Designing an antibody Fv against a DUF1272 domain-containing protein

The target, a DUF1272 domain-containing protein: MLEMRPDCERCGRDLPADKHGAFICSFECTFCADCADKLEERCPNCGGDLLDRPMREGPALAKFPASTERRHPGARG

The starting Fv: VH: EVQLVQSGGGLVKPGGSLRLSCAASGITFDSFLVSWVRQAPGKGLEWVSVIGKDDVIHYADSVKGRFTISRDNSKNTLYLQMNSLRAEDTAVYYCAREGDGSRKGDAFGYWGQGTLVTVSS VL: DIQMTQSPSSLSASVGDRVTITCRASQSVVHFLNWYQQKPGKAPKLLIYAASSLQSGVPSRFSGSGSETEFTLTISSLHPDDFATYYCQQTFLIRSLTFGQGTKVEIK

Co-folded model of the target and the binder:
């Protein structure tokens, strides 16, 4: 199942599952449109394409909610 | 003409507070990366904090929980509220905004003149 | 956080010399590497952005190269105005916009 990640891995902007504008690679690394553009649509982790993430909304999102895990460092003291 | 004009520095005792201001003219802070960078006497540049699109904020670990970055787009002004100040926070503080136009990077092309903060008994 | 290490920490050079400064990142920063010049008592000045792009108004004797973890700033022929401290900075991880420790270029 496609993991709907909550924010941009590079800048930290929110990327709601029910809105357009998120870009993903085949391993689900997730970036906002602005960061994807600056990355020239290439994933910095795997080297593959960054493409538009499909939305999940309505009953599907209620049954299969987005991830709440944010993938940025700095959670440690 | 582009200017980032800083104010609000000075001498403060450990544990005290200061608010730094950085007022922009000729460019806007709205929807750009805007950052505070500091430099202790005789030392290198150290990043402190950044505010970007959607007001996403990040802090260096050394200041997290003590410093608060904010911007007032109606006044085109960036702020740094510094609380619980320590001797190691003594530095010249610069504000900086990302430059116009570069698709490939987020380089800081505009800098304020710097404001000295001294934290001493 | 991504650590940025510059080499050398300082160097002495004469007017006309070719100067090379390196910057190493602890992990890939892709092309998100900037170079700044700073003179005593002044704010930093952007020289190079996106590893190799020359900032408007910067002399063509400055150039940048590299990608991923290894980057180089080159001054092809040193001018008196170039005696300064140079810093690299990564902006790949916006949550931690780390600088290198600096390289001081001094007159020989």
């Amino acid at each position: 199942m496609l993991e709907m990640r909550p924010d941009c891995e590079r800048c930290g902007r929110d990327l709601p599952a029910d809105k357009h504008g998120a870009f993903i690679c085949s391993f689900e690394c997730t970036f906002c449109a602005d960061c994807a553009d600056k990355l020239e649509e290439r994933c910095p982790n795997c080297g593959g394409d960054l493409l538009d993430r499909p939305m999940r909304e309505g009953p599907a999102l209620a049954k299969f909610p987005a991830s709440t895990e944010r993938r940025h460092p700095g959670a440690r003291g | 003409e582009v200017q980032l004009v800083q104010s609000g520095g000075g001498l403060v005792k450990p544990g005290g507070s200061l608010r730094l201001s950085c007022a922009a003219s000729g460019i806007t802070f709205d929807s750009f990366l805007v950052s505070w960078v500091r430099q202790a006497p005789g030392k290198g540049l150290e990043w402190v904090s950044v505010i970007g699109k959607d007001d996403v904020i990040h802090y260096a670990d050394s200041v997290k929980g003590r410093f608060t970055i904010s911007r007032d787009n109606s006044k085109n002004t960036l702020y740094l509220q510094m609380n619980s100040l320590r001797a190691e926070d003594t530095a010249v503080y610069y504000c900086a905004r990302e430059g116009d136009g570069s698709r490939k990077g987020d380089a800081f092309g505009y800098w304020g003149q710097g404001t000295l903060v001294t934290v001493s008994s | 956080d991504i650590q940025m290490t510059q080499s050398p920490s300082s160097l002495s050079a004469s007017v006309g010399d070719r100067v090379t400064i390196t910057c190493r990142a602890s992990q890939s920063v892709v092309h998100f590497l900037n170079w700044y010049q700073q003179k005593p008592g002044k704010a930093p000045k952007l020289l190079i952005y996106a590893a190799s792009s020359l900032q408007s108004g910067v002399p063509s004797r400055f150039s940048g190269s590299g990608s991923e973890t290894e980057f180089t700033l080159t001054i092809s022929s040193l001018h008196p105005d170039d005696f300064a401290t140079y810093y690299c900075q990564q902006t790949f991880l916006i949550r931690s916009l780390t600088f290198g420790q600096g390289t001081k270029v001094e007159i020989k």

The site spans the target's E9 to R13 loop, helical residues D34, K38 and L39, nearby E40 and P44, and the tail from H72 to G77. Binder residues carry H: for the heavy chain or L: for the light, numbered sequentially along each; target residues have no prefix. Every structure and binding verdict here is computed, not measured. The starting Fv is our first lead.

How would you rate H:D106->V + L:F92->G: better, worse or equivalent? The aspartate forms salt bridges with R10 and K38, and the phenylalanine rests against R10 and P44. Far worse, by prediction. No reliable binding pose emerges. Losing the charge pairing, the ring or both could be responsible.

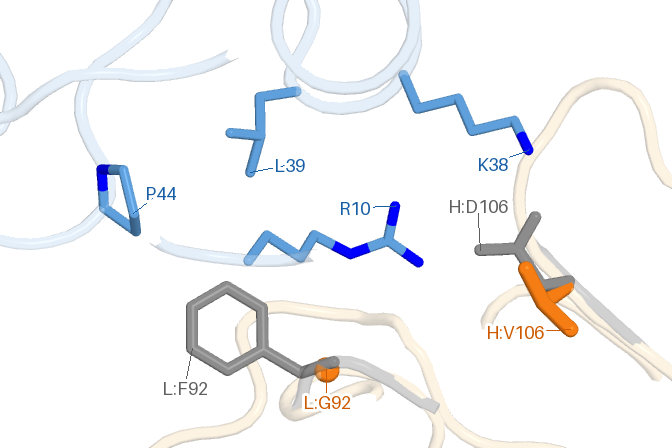
L:F92->G + H:D106->V laid onto the earlier pose near R10, K38, L39 and P44, with old side chains gray, new ones orange and target residues blue. Throughout, dashed lines are the polar contacts of just the one model drawn; only those that persist from model to model count as bonds in the text.

Does H:E98->D + L:F32->P bind more tightly than the current lead? The glutamate grazes K38, while the ring lies against R10, K38 and L39. No, predicted binding is far weaker. The complex cannot be placed with confidence, perhaps because proline removes a broad contact and constrains CDR-L1.

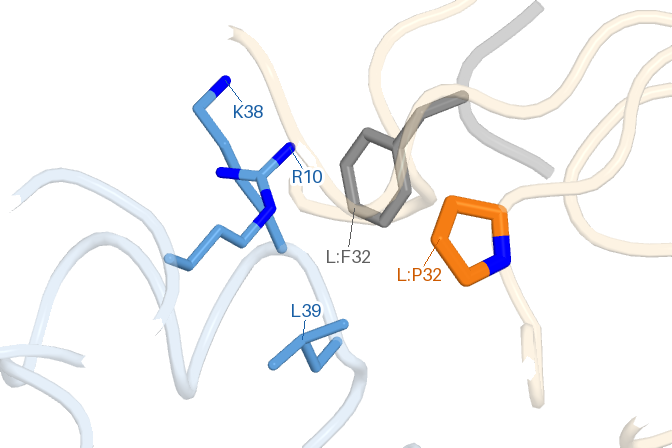
L:F32->P beside R10, K38 and L39.

What would you expect from H:K53->Q + H:D54->E? In CDR-H2, the lysine pairs with D34 but sits near positive R13, which pairs with the aspartate. Expect weaker binding. Glutamine hydrogen-bonds to R13 and glutamate keeps that salt bridge, but the D34 bridge disappears, as does one from H:R103 to D37. These losses may outweigh the relief from repulsion.

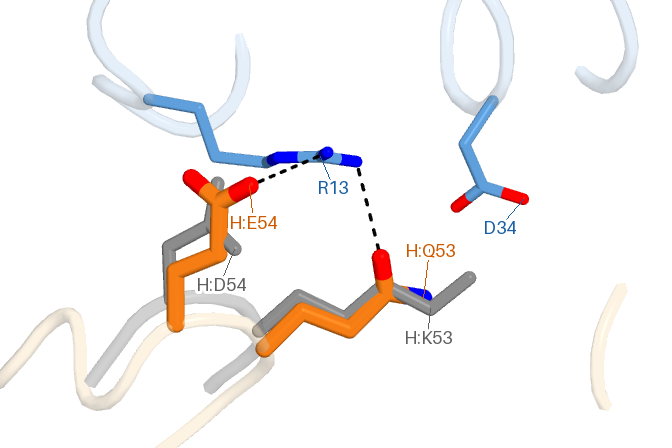
H:K53->Q + H:D54->E beside R13 and D34.

Is H:V56->F + L:R95->F better, worse or equivalent? The valine contacts G12 and R13, the arginine H72. The prediction is far worse. H:F56 touches C11 instead, and L:F95 lies along H72 to G74. H:H58 loses its hydrogen bond to C11 and L:I94 its packing against R10, suggesting that the added bulk displaces neighbours.

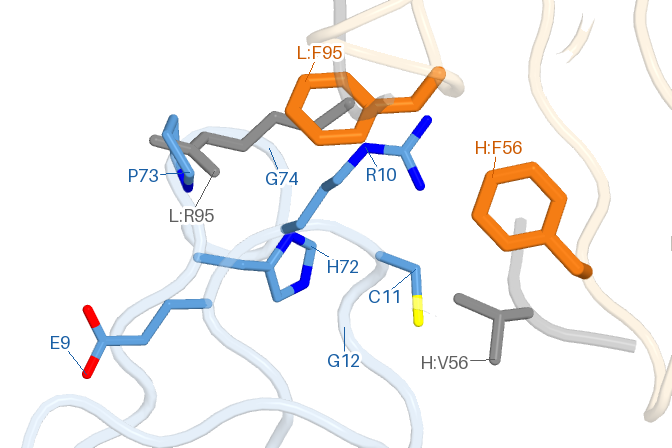
H:V56->F + L:R95->F with E9 to G12 and H72 to G74.

Does L:T91->R tighten binding? This CDR-L3 threonine hydrogen-bonds to R10 through its backbone. No, modelled binding is much weaker, with no dependable pose. A long, positive side chain probably sits poorly beside the target's arginine.

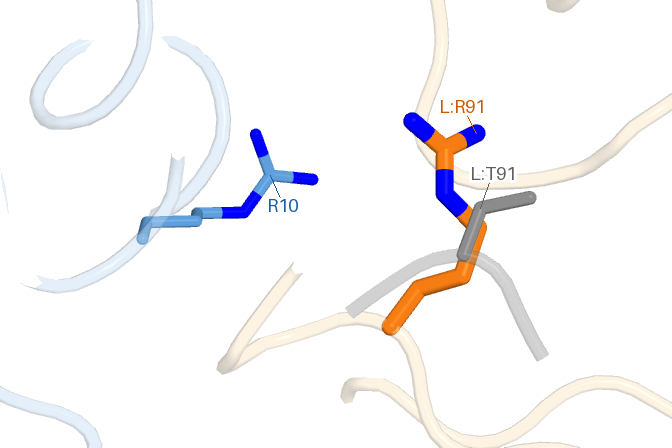
L:T91->R beside R10.

What should happen with H:D54->Y + L:I94->M? The aspartate pairs with R13; the isoleucine nestles against R10 and C11 and shares a backbone hydrogen bond with R10. Expect far weaker binding. No convincing complex forms. The missing negative charge is a plausible cause, though methionine may contribute.

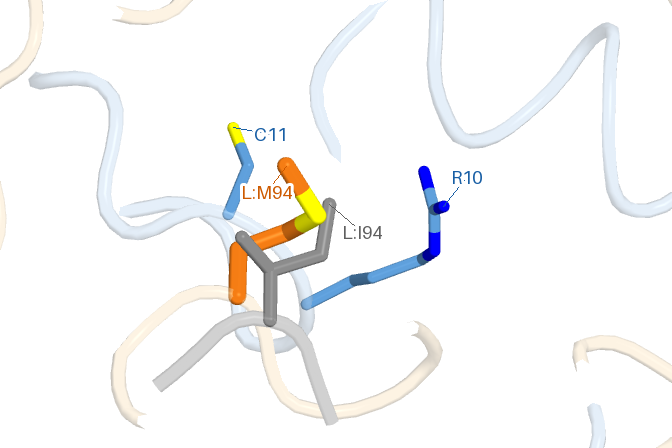
L:I94->M beside R10 and C11.

Better, worse or equivalent: H:K53->D + H:R103->H? The lysine bridges to D34 beside R13, and the arginine to D37 and E41. Worse, as computed. The pose shifts: H:D53 pairs with R13 but faces negative D34, while H:H103 only brushes K38. The new attraction apparently cannot repay the lost bridges.

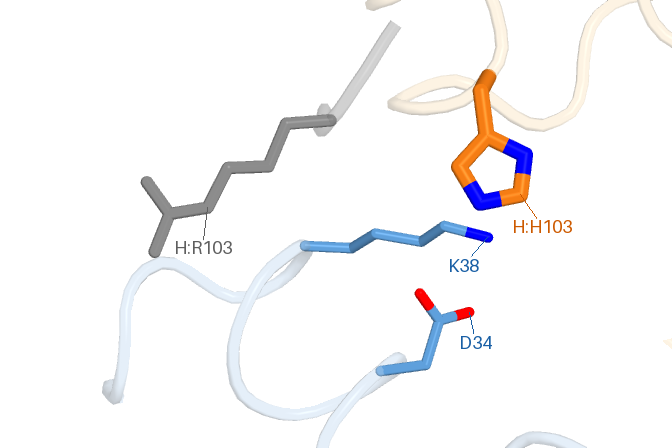
H:R103->H near D34 and K38, with the old binder laid onto the new pose.

Does H:H58->F bind more tightly? The histidine hydrogen-bonds to the backbone of C11. Yes, it is predicted to, and it becomes the current lead. Phenylalanine settles against C11, so nonpolar contact seems to suit this spot better than a hydrogen bond that competes with water.

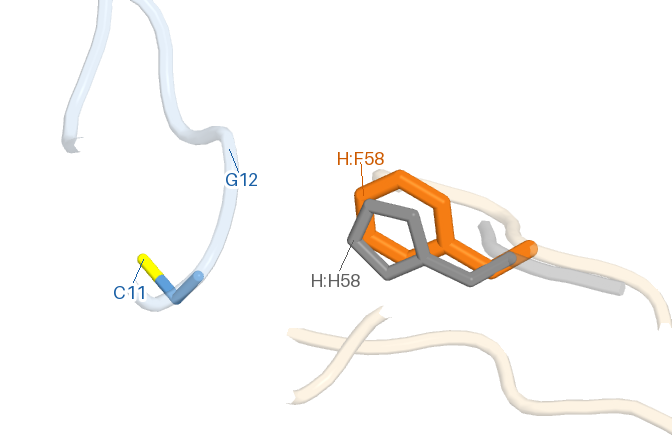
H:H58->F beside C11 and G12.

What would you expect of H:G52->M, where the glycine makes no lasting target contact? Expect much weaker binding. The model finds no trustworthy pose. CDR-H2 may need glycine's small size or backbone freedom.

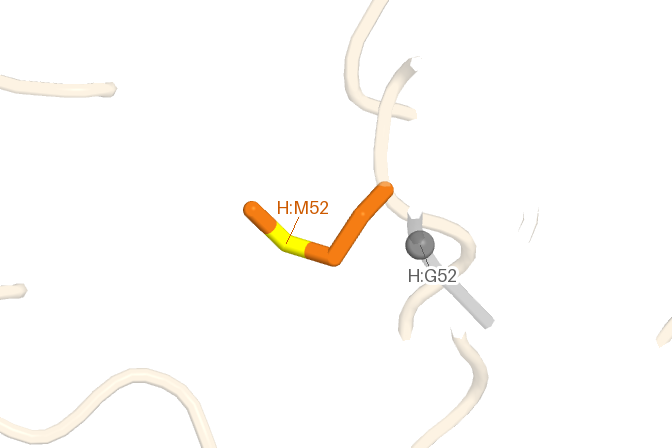
H:G52->M, with no target residue near enough to draw.

How does L:T91->D + L:I94->L compare with the current lead? Both old residues hold R10 through their backbones, and the isoleucine also leans on R10 and C11. It is a better predicted binder, and both replacements carry forward. Those contacts survive, and L:D91 adds a salt bridge to R10, although L:F92 stops packing there. Elsewhere, H:K104 pairs with E40 and L:V30 reaches P44. Complementary charge probably helps, but this round cannot separate the replacements.

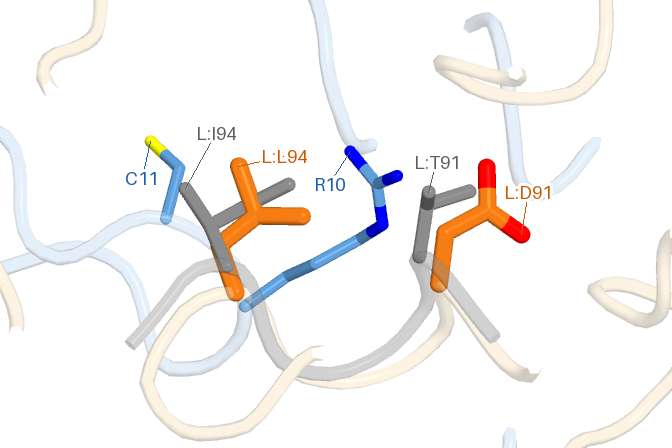
L:T91->D + L:I94->L beside R10 and C11.

Does H:G52->M tighten binding on this new lead? The glycine still has no stable partner. No, computed binding is far weaker. Methionine skims C11, H:K53 and H:V56 lose their packing against R13, and the L:D91 salt bridge breaks. Crowding within the loop would explain both attempts.

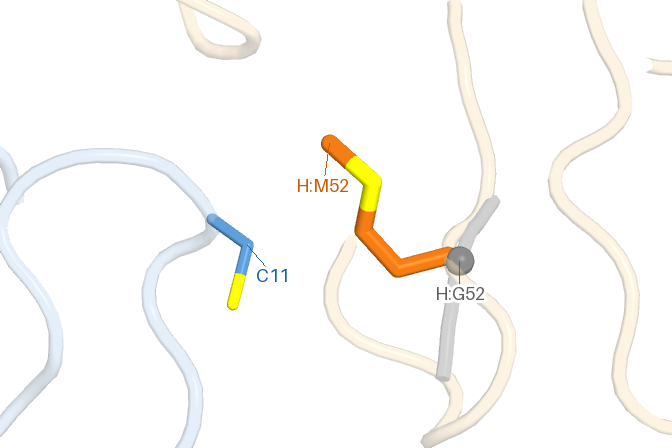
H:G52->M beside C11.

What would follow from L:R95->G? The arginine lies against H72 and hydrogen-bonds to it. Expect roughly unchanged binding, so the current lead stays. Glycine hardly reaches H72, but H:F58 picks up H72 and A75, and backbone bonds to the tail rearrange, possibly compensating.

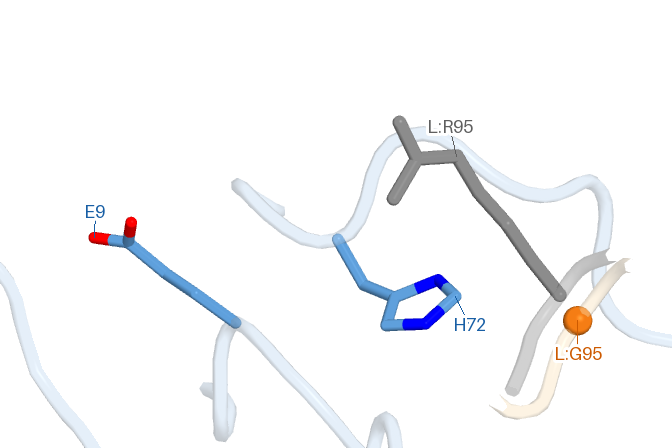
L:R95->G beside E9 and H72.

Is H:K104->R + L:R95->S better, worse or equivalent? The lysine pairs with E40, and the arginine holds H72. Better, by prediction, and this becomes the current lead. H:R104 keeps the salt bridge and adds packing against E40, while the smaller serine preserves the H72 contacts. H:F58 also gains H72, and the backbone bond of H:I57 moves from A75 to G77. Either replacement could underlie the gain.

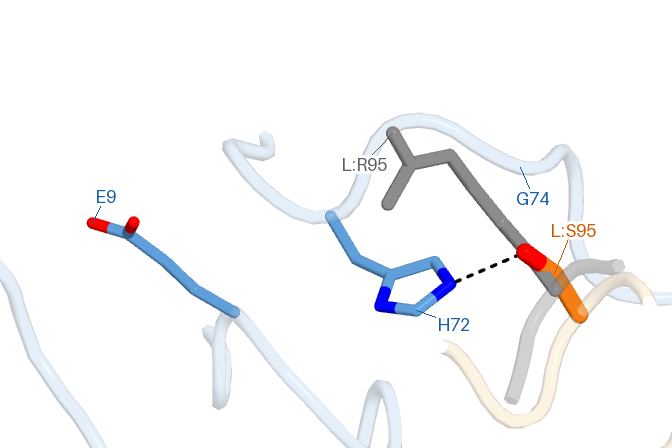
L:R95->S beside E9, H72 and G74.

Does H:D54->N + H:F58->T bind more tightly? The aspartate pairs with R13, and the ring now touches C11, H72, A75 and R76. No, far less tightly in the prediction. Asparagine meets R13 without a salt bridge, threonine touches only G74, and H:K53 and H:V56 slip off R13. Both charge and ring plausibly matter.

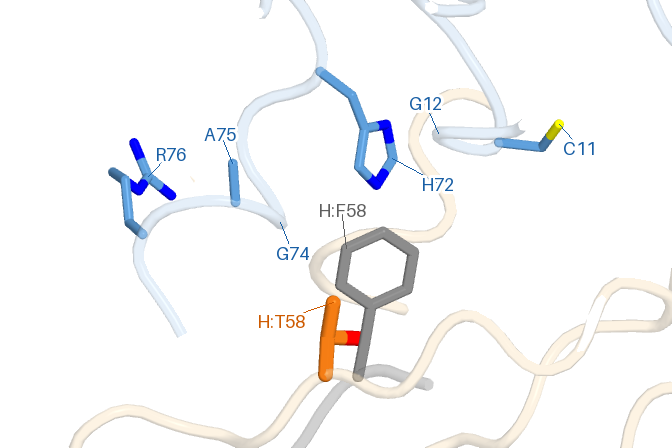
H:F58->T with C11, G12, H72 and G74 to R76.

What would you expect from H:E98->M + H:D106->E? Both CDR-H3 acids now pair with K38, and H:D106 also with R10. Expect far weaker binding. The pose moves, and neither new residue keeps a steady contact. Since glutamate retains the charge, length may matter at H:106, but the loss of H:E98 confounds that reading.

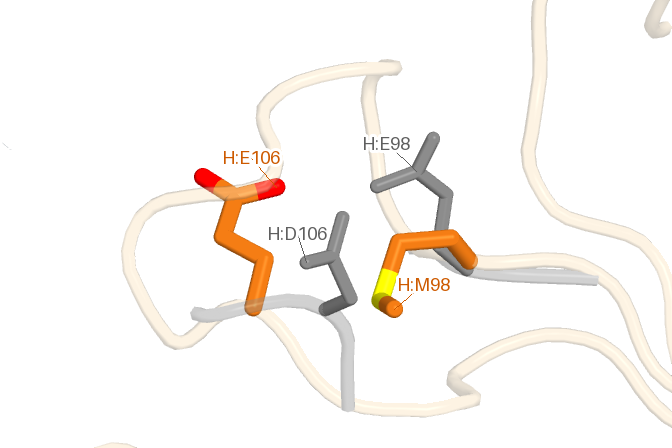
H:E98->M + H:D106->E, with the old binder laid onto the new pose and no target residue near enough to draw.

How would you rate L:D91->R? In the current lead, the aspartate shows only its backbone bond to R10. Far worse, as modelled, with no credible pose. As when arginine replaced threonine here, repulsion or crowding beside R10 is the likely cause.

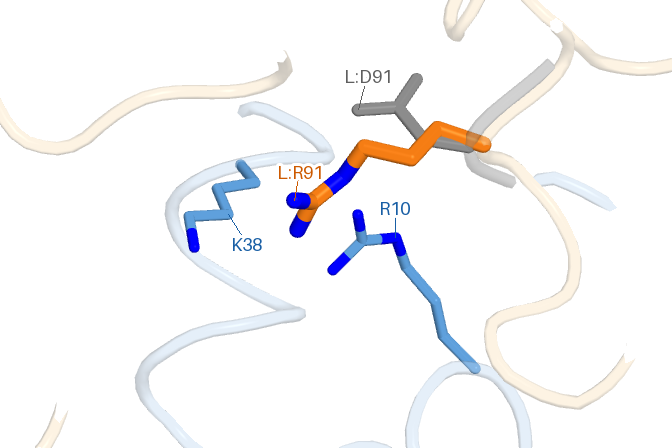
L:D91->R laid onto the earlier pose near R10 and K38.

Does H:V56->L tighten binding? The valine sits against G12, R13 and R76. No, predicted binding is weaker. Leucine keeps G12 and R76, but both it and H:K53 lose their packing against R13. Together with the earlier phenylalanine, this suggests a space suited to something compact.

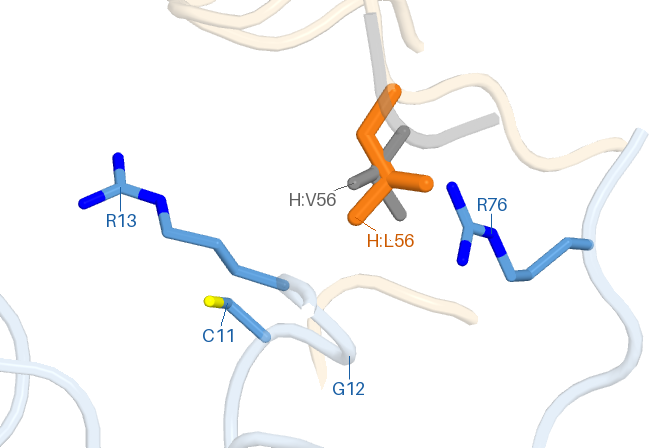
H:V56->L beside C11, G12, R13 and R76.

What should happen with L:H31->W + L:F32->E? The histidine hydrogen-bonds to the backbone of K38, and the phenylalanine covers R10, K38 and L39. Expect much weaker binding. No well-defined pose remains. Despite the positive neighbours, an acid may be a poor substitute for the ring, though tryptophan's bulk could also be responsible.

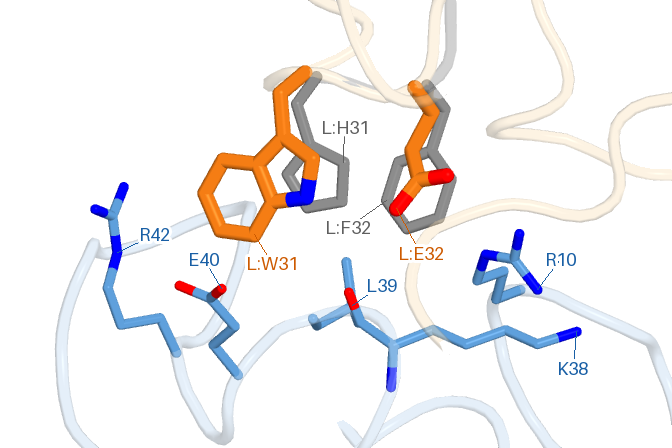
L:H31->W + L:F32->E beside R10, K38, L39, E40 and R42.

The best design carries H:H58->F + H:K104->R + L:T91->D + L:I94->L + L:R95->S. It is predicted to bind far better than the start, with a confidently modelled interface.

Its sequence: VH: EVQLVQSGGGLVKPGGSLRLSCAASGITFDSFLVSWVRQAPGKGLEWVSVIGKDDVIFYADSVKGRFTISRDNSKNTLYLQMNSLRAEDTAVYYCAREGDGSRRGDAFGYWGQGTLVTVSS VL: DIQMTQSPSSLSASVGDRVTITCRASQSVVHFLNWYQQKPGKAPKLLIYAASSLQSGVPSRFSGSGSETEFTLTISSLHPDDFATYYCQQDFLLSSLTFGQGTKVEIK

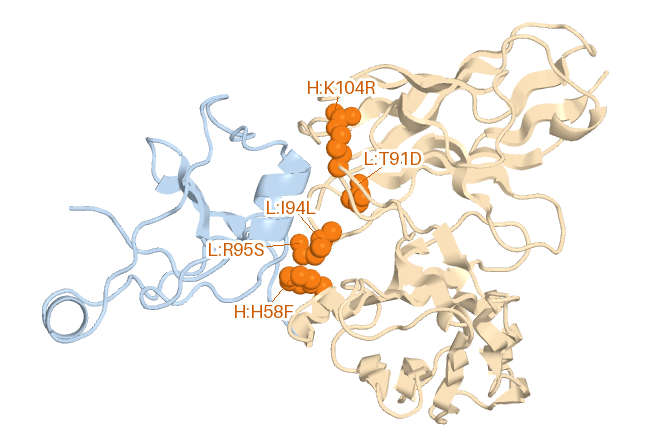
The final complex, with the target pale blue, the binder pale orange and side chains that differ from the start as orange spheres.

So what does this target want? The predictions favor acids facing its positive residues: H:D106 at R10 and K38, H:E98 at K38, and H:D54 at R13. They also favor L:D91 alongside L:L94, although that aspartate's salt bridge does not persist in the final model. The backbones of L:D91, L:F92 and L:L94 hold R10, while aromatic rings at L:F32, L:F92 and H:F58 supply packing, the last being the only gain traced to a single replacement. At the edges, they favor H:R104 against E40 together with a small, polar L:S95 at H72.

The predictions argue for keeping glycine at H:52 and compact valine at H:56, and against arginine at L:91. They also discourage stripping away the acids or rings, or replacing H:K53, although that evidence comes from paired replacements.